Student: The target is a bacterial putative transcription accessory protein, with this sequence: MMNDSFCRIIAGEIQARPEQVDAAVRLLDEGNTVPFIARYRKEITGGLDDTQLRNLETRLSYLRELEERRQAILKSISEQGQTH

The starting binder is a nanobody, numbered sequentially along its chain: QLQLVESGGGLVQAGGSMRLSCAASGTTIPVGMGWHRQAPGKQRELVAKIARRSTDYDDSVKGRFTISRDNTKNTVYLQMNSLKVEDTAVYYCAARVTYLTDDYYWGQGTQVTVSS

Predicted complex (target, then binder):
């Protein structure tokens, strides 16, 4: 399952339910593209349209990049402690 | 902006093993990565690809090759076991950077030569 806070944040921003966002994120993580999901997987996402999915993609990419940056900072702090 | 650097290729005897690595660097974080190969006189073909929730393999390598990813280093690996002469090719790393298209960034390629 994806991070529940990401799903809630994105759901509020695109005016959708968290379970719709979760379904879309799972499809993206399986390698599907936004246009494919919008056209061929609308039933699974509970009706997310192309605009909602593009906005979801933008926010998901940003939130994931921010989390990666956070983890890199925490690792750097831990490694500094180990080198002394 | 994304750069892919392959390593690990070389000469190996049939039946042997080899591990390829591809490090992605730059300001962009890939959403998926994979390996393709091109043998002399043939078209480039998919070998394996990995996304956050899926892996996919060409039928000719299933059970012999394993793709894996280290997300902390944006690095993908291809473990190649039970190598055959037919696996001889230039192996290219590929990376997707967007969920919007299937476009790939490509590495420079690394030669894998399997001798009998």

Tutor: All structures and binding effects here are computed, not measured.

Student: The first trial combines A51L and L100A. Binder A51 in CDR2 only grazes target D29, E30 and G31, while binder L100 in CDR3 rests against target V34 and E57. Does the pair strengthen or weaken the complex?

Tutor: It is predicted to weaken it, so the starting design remains the current lead. No reliable binding pose emerges. Leucine may crowd position 51, or alanine may leave a gap at 100, but the two effects cannot be separated.

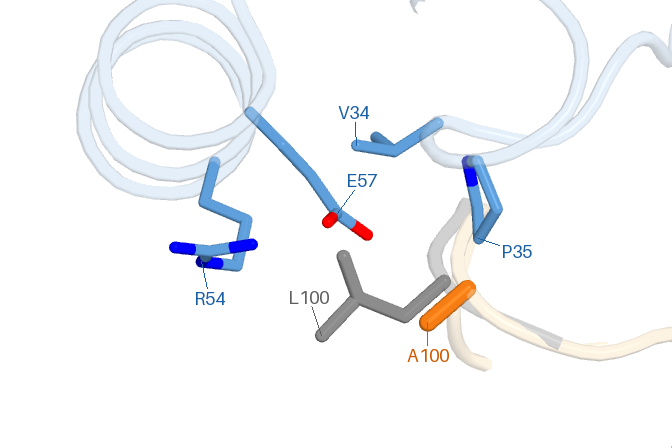
L100A is shown near target V34, P35, R54 and E57, with the old side chain gray, the new one orange and target residues blue. Each close-up shows one of several predicted models, with close polar atoms joined by dashes; the text goes by what most predictions agree on, which may be fewer bonds.

Student: Next come I29S and S54K. Binder I29 in CDR1 touches target E65, and binder S54 in CDR2 touches target E30 and hydrogen-bonds to its backbone. Is this bad news for binding?

Tutor: No, the prediction is good news, and both mutations are carried forward. Binder S29 hydrogen-bonds to target E68, and binder K54 lies against target E30 without the backbone bond. Binder A51 also settles against target E30, and binder Y99 gains a hydrogen bond to target D29. A hydroxyl and a positive charge plausibly suit these acidic surroundings, though neither earns separate credit.

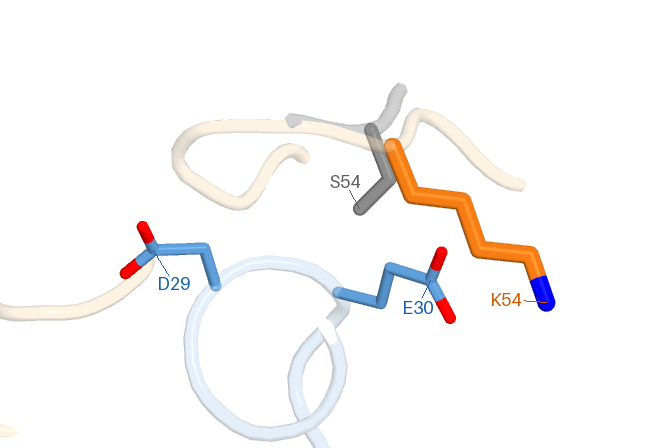
S54K is shown beside target D29 and E30.

Student: Binder T98 in CDR3 just brushes target E57. Does T98S undermine what the current lead does well?

Tutor: No, it keeps pace in the predictions, but is not adopted. Serine has no stable target contact, and the hydrogen bonds just gained by binder S29 and Y99 disappear. Neither those bonds nor threonine's methyl group seems to matter much.

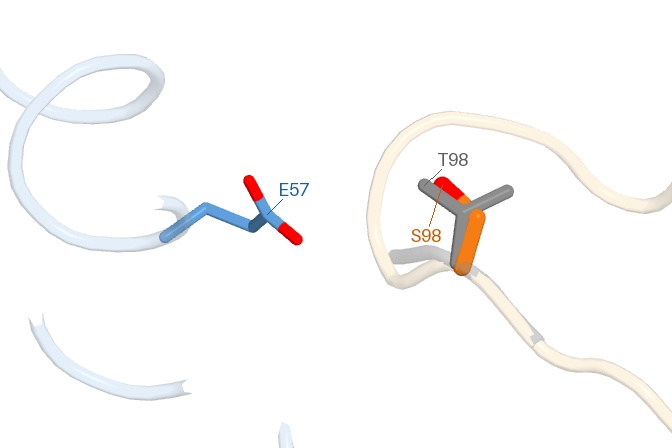
T98S is shown with target E57.

Student: Binder A51 and K54 both sit against target E30. Do A51F and K54N together strengthen or weaken the complex?

Tutor: They weaken the modelled complex. Binder F51 meets target D29 and G31, while binder N54 touches target D29 and bonds to its backbone. However, binder R52 loses its backbone hydrogen bond with target D29, and binder R53 leaves target R26. Either mutation might be nudging CDR2 out of place.

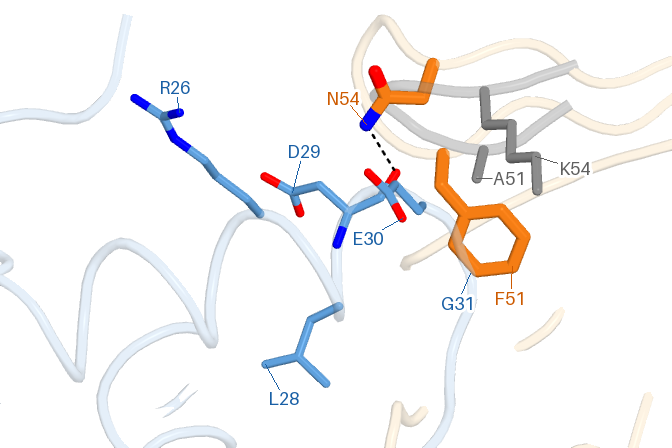
A51F and K54N appear among target R26, D29, E30 and G31.

Student: Now R52Y with K54S. Binder R52 touches target D29 and R64, making a backbone hydrogen bond and a salt bridge with the aspartate, and binder K54 touches target E30. Is the pair bad news for binding?

Tutor: Yes, predicted binding is far worse. The binder takes a different pose, with its Y52 against target R64 and its S54 lacking a steady partner. Losing the hold on target D29 is a plausible cause, although this trial isolates neither mutation.

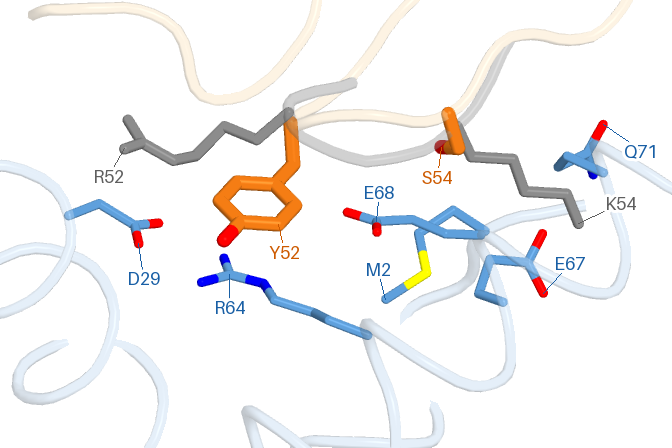
R52Y and K54S appear near target D29, R64 and E68, with the old binder laid onto the new pose.

Student: Binder R53 lies against target R26 and D29, with its own backbone bond and salt bridge to that aspartate. Does R53M undermine the current lead?

Tutor: Yes, it undermines predicted binding. Methionine keeps the backbone bond and packing with target D29 but loses the salt bridge and the contact with target R26. Hydrogen bonds from binder S29 to target E68 and binder Y99 to target R64 also go. Arginine's reach and charge apparently outweigh any repulsion from target R26.

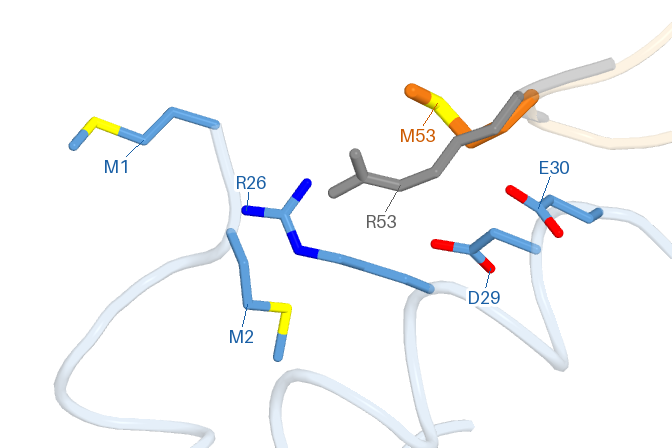
R53M is shown with target R26, D29 and E30.

Student: R52Y now comes alone, replacing the arginine that bonds to target D29 and touches target R64. Does it strengthen or weaken the complex?

Tutor: It weakens the computed complex, though less than it does alongside K54S. Tyrosine touches both target residues, but the pose changes and the salt bridge and backbone bond vanish. Packing alone seems a poor substitute for those polar links.

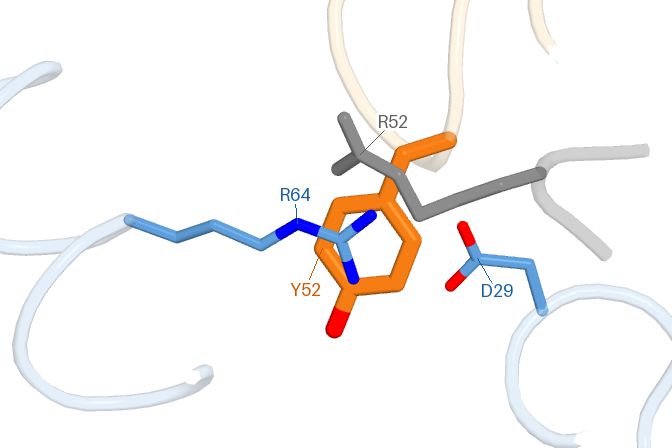
R52Y is shown beside target D29 and R64.

Student: Another trial pairs S29Y with R52Y. Binder S29 hydrogen-bonds to target E68, and binder R52 contacts target D29 and R64. Is this bad news for binding?

Tutor: Yes, very bad news in the predictions, with no dependable pose. Since R52Y alone does less harm, a bulky ring at binder position 29 probably adds to the damage, at least in this combination.

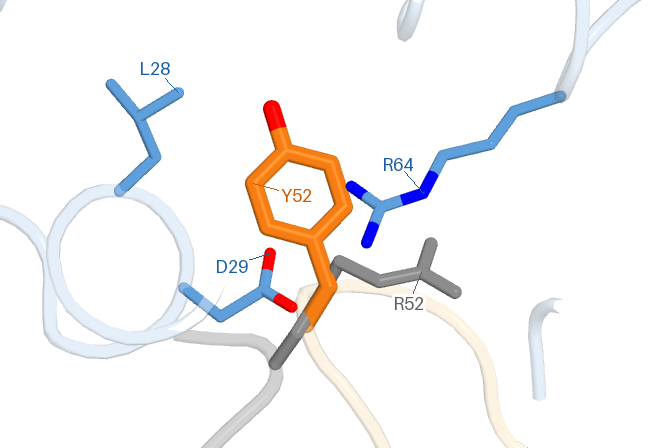
R52Y is shown near target L28, D29 and R64.

Student: Binder L100 rests on target V34 and E57. Does L100Y undermine what the current lead does well?

Tutor: No, it is predicted to build on it, and joins the current lead. Tyrosine keeps both contacts, reaches target R54 and hydrogen-bonds to target E57. Its ring probably covers more of the helical surface while its hydroxyl suits the carboxylate. The gain comes despite losing hydrogen bonds from binder S29 to target E68 and from binder Y99 to target D29 and R64.

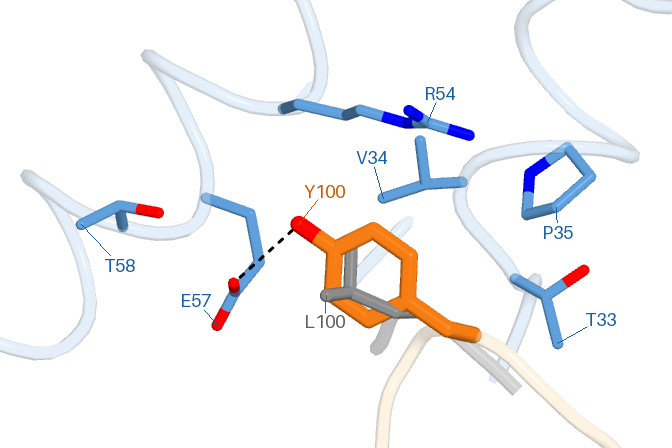
L100Y appears among target V34, R54 and E57.

Student: Binder T28 in CDR1 has no lasting contact with the target. Does T28S strengthen or weaken the complex?

Tutor: It does neither in the predictions, so threonine stays. Serine finds no partner either, and a conservative change away from the interface presumably has little to disturb.

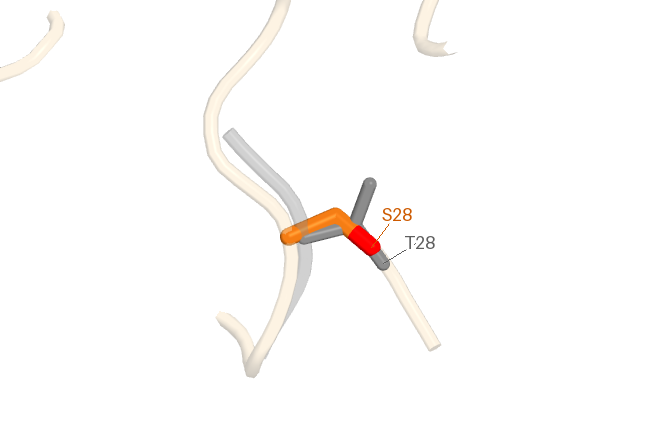
T28S is shown with no target residue close enough to draw.

Student: Next are R53Y and Y99E. Binder R53 touches target R26 and D29, bonding backbone to backbone with the latter. Binder Y99 in CDR3 lies against target L28 and E57 and shares a backbone bond with target V34. Is the pair bad news for binding?

Tutor: Yes, computed binding is much poorer, and the binder cannot be placed with confidence. Glutamate would remove ring packing and bring a negative charge near target E57, while tyrosine would remove a positive charge near target D29. Either could be responsible.

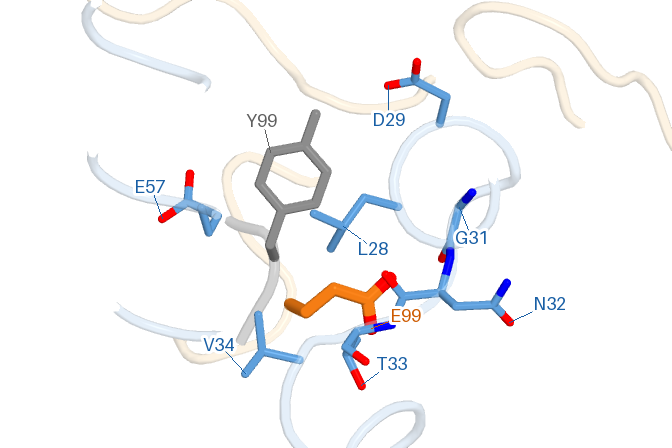
Y99E appears near target L28, V34 and E57, with the variant laid onto the earlier design's pose.

Student: Binder R96 in CDR3 hydrogen-bonds to the backbone of target G31. Does R96H undermine the current lead?

Tutor: Yes, it is predicted to undermine it severely. No trustworthy pose remains. Histidine is shorter and mostly uncharged, so it may fail to reach the backbone that arginine holds.

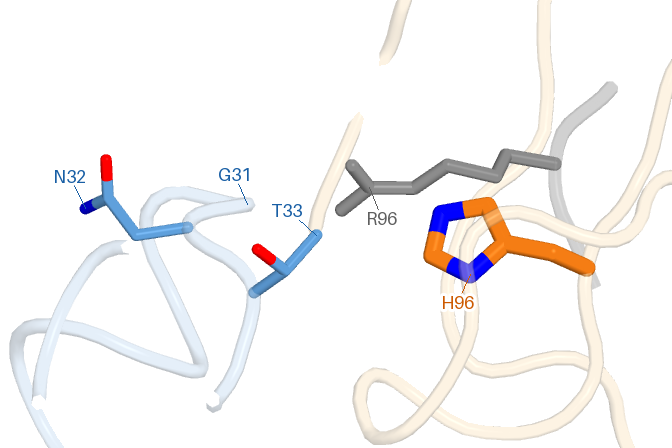
R96H is shown with target G31, N32 and T33.

Student: R96Y replaces that same arginine, the one bonded to target G31. Does it strengthen or weaken the complex?

Tutor: It greatly weakens the predicted complex, again leaving the pose unresolved. Tyrosine can donate a hydrogen bond, but from a rigid ring. Both substitutions suggest that this target loop prefers a long, flexible, positively charged donor.

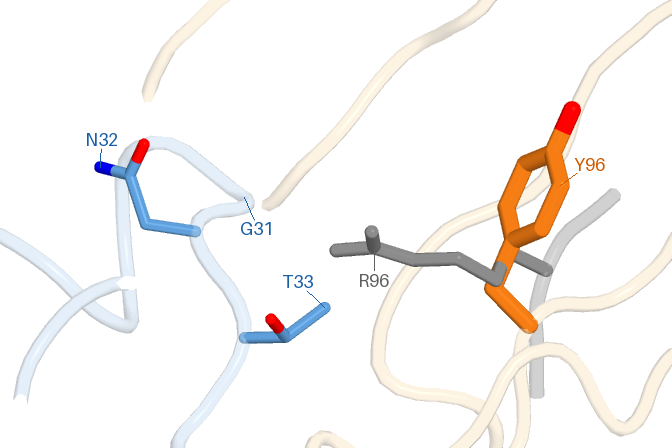
R96Y is shown beside target G31, N32 and T33.

Student: What about R53Y alone, at the arginine touching target R26 and D29? Is that bad news for binding?

Tutor: Yes, expected binding falls sharply even with binder Y99 intact, and no convincing pose appears. Methionine and tyrosine both remove the charge here, but the ring may also be harder to accommodate, which would explain its larger cost.

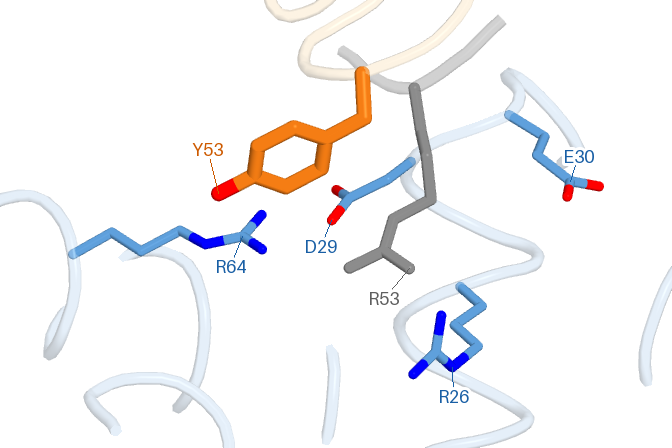
R53Y appears among target R26, D29, E30 and R64.

Student: Binder Y99 contacts target L28 and E57 and the backbone of target V34. Does Y99D undermine what the current lead does well?

Tutor: Yes, heavily, according to the prediction. With no reliable pose, I can only infer that aspartate is too small to cover target L28 and is repelled by target E57. That reading also fits the variant carrying glutamate here.

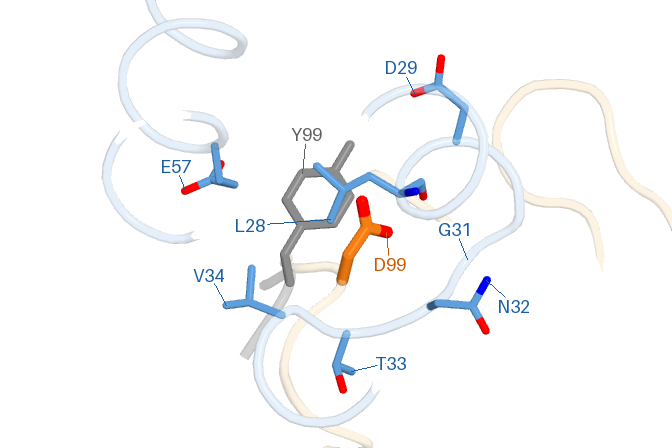
Y99D appears near target L28, V34 and E57, with the variant superimposed on the earlier design's pose.

Student: Now R52K with T101S. Binder R52 touches target D29 and R64 and bonds to the aspartate's backbone, while binder T101 in CDR3 skims target T33. Do they strengthen or weaken the complex?

Tutor: They weaken it greatly in the model, which finds no settled pose. Lysine keeps the charge, so arginine's broad, flat tip may matter, but T101S could also contribute.

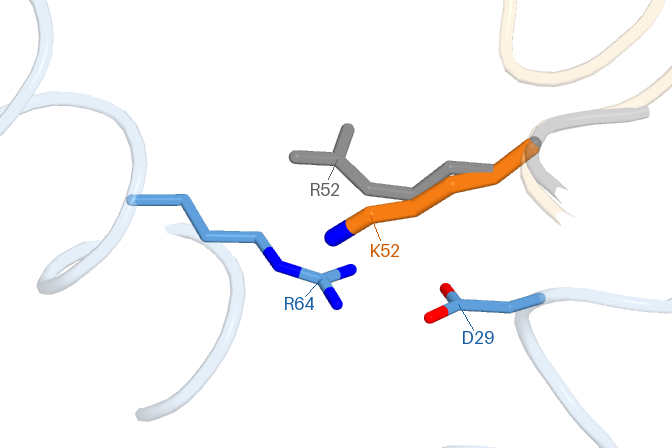
R52K appears beside target D29 and R64, with the variant laid onto the earlier design's pose.

Student: Binder G32 in CDR1 makes no consistent target contact. Is G32V bad news for binding?

Tutor: No, it is good news for predicted binding, and the current lead takes it up. Valine nestles against target G31. Because that glycine has no side chain, its exposed backbone plausibly leaves room for a compact hydrophobic group. Valine may also stiffen the binder's loop.

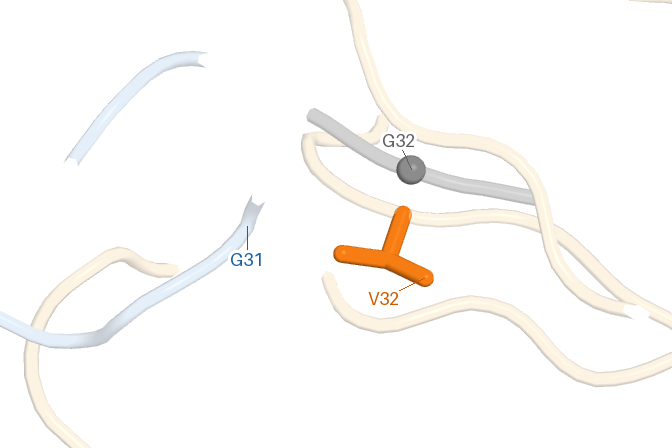
G32V is shown with target G31.

Student: Binder Y100 touches target V34, R54 and E57 and hydrogen-bonds to the glutamate. Does Y100L undermine the current lead?

Tutor: Yes, it undermines computed binding, so tyrosine stays. Leucine retains only the contact with target V34. This supports the idea that tyrosine's advantage lies in engaging target R54 and E57.

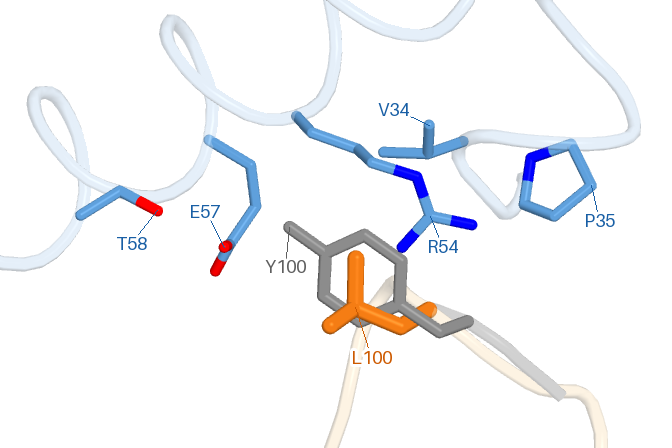
Y100L appears among target V34, R54 and E57.

Student: Binder K54 leans on target E30. Does K54S strengthen or weaken the complex?

Tutor: It is predicted to do neither, and lysine is kept. Serine touches target E30 and recovers the hydrogen bond to its backbone. A positive charge therefore seems optional here, at least in this background.

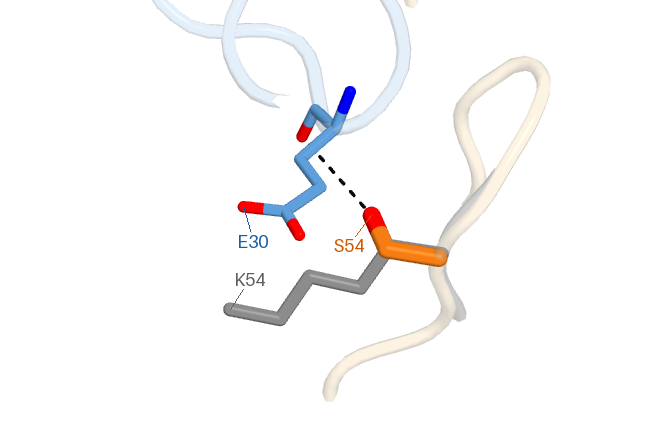
K54S is shown beside target E30.

Student: Which design is best overall?

Tutor: The one carrying I29S, G32V, S54K and L100Y. It is predicted to bind far better than the start, with a confidently modelled interface. Its sequence is: QLQLVESGGGLVQAGGSMRLSCAASGTTSPVVMGWHRQAPGKQRELVAKIARRKTDYDDSVKGRFTISRDNTKNTVYLQMNSLKVEDTAVYYCAARVTYYTDDYYWGQGTQVTVSS

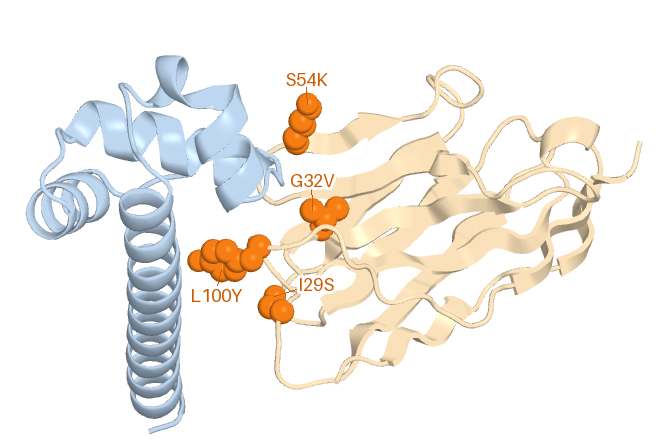
The whole final complex is shown with the target pale blue, the binder pale orange and the side chains that differ from the start as orange spheres.

Student: What does this target want from a binder?

Tutor: The predictions favor CDR2 and CDR3 gripping the target stretch from L28 to V34, with several hydrogen bonds to its backbone. They favor arginine at binder positions 52 and 53, beside target D29, and at 96, reaching target G31. They also favor tyrosine at binder position 99, against target L28 and E57, and at 100, spanning target V34, R54 and E57. Valine at binder position 32 adds packing on target G31.

There is latitude at binder position 54, which accepts lysine or serine, and at 28 and 98, which accept threonine or serine. Small residues at binder positions 29 and 51 look sensible, though that evidence comes only from paired mutations. The predictions argue against aromatic replacements for the three arginines, methionine at binder position 53, an acidic residue at 99, and a smaller, purely hydrophobic side chain at 100.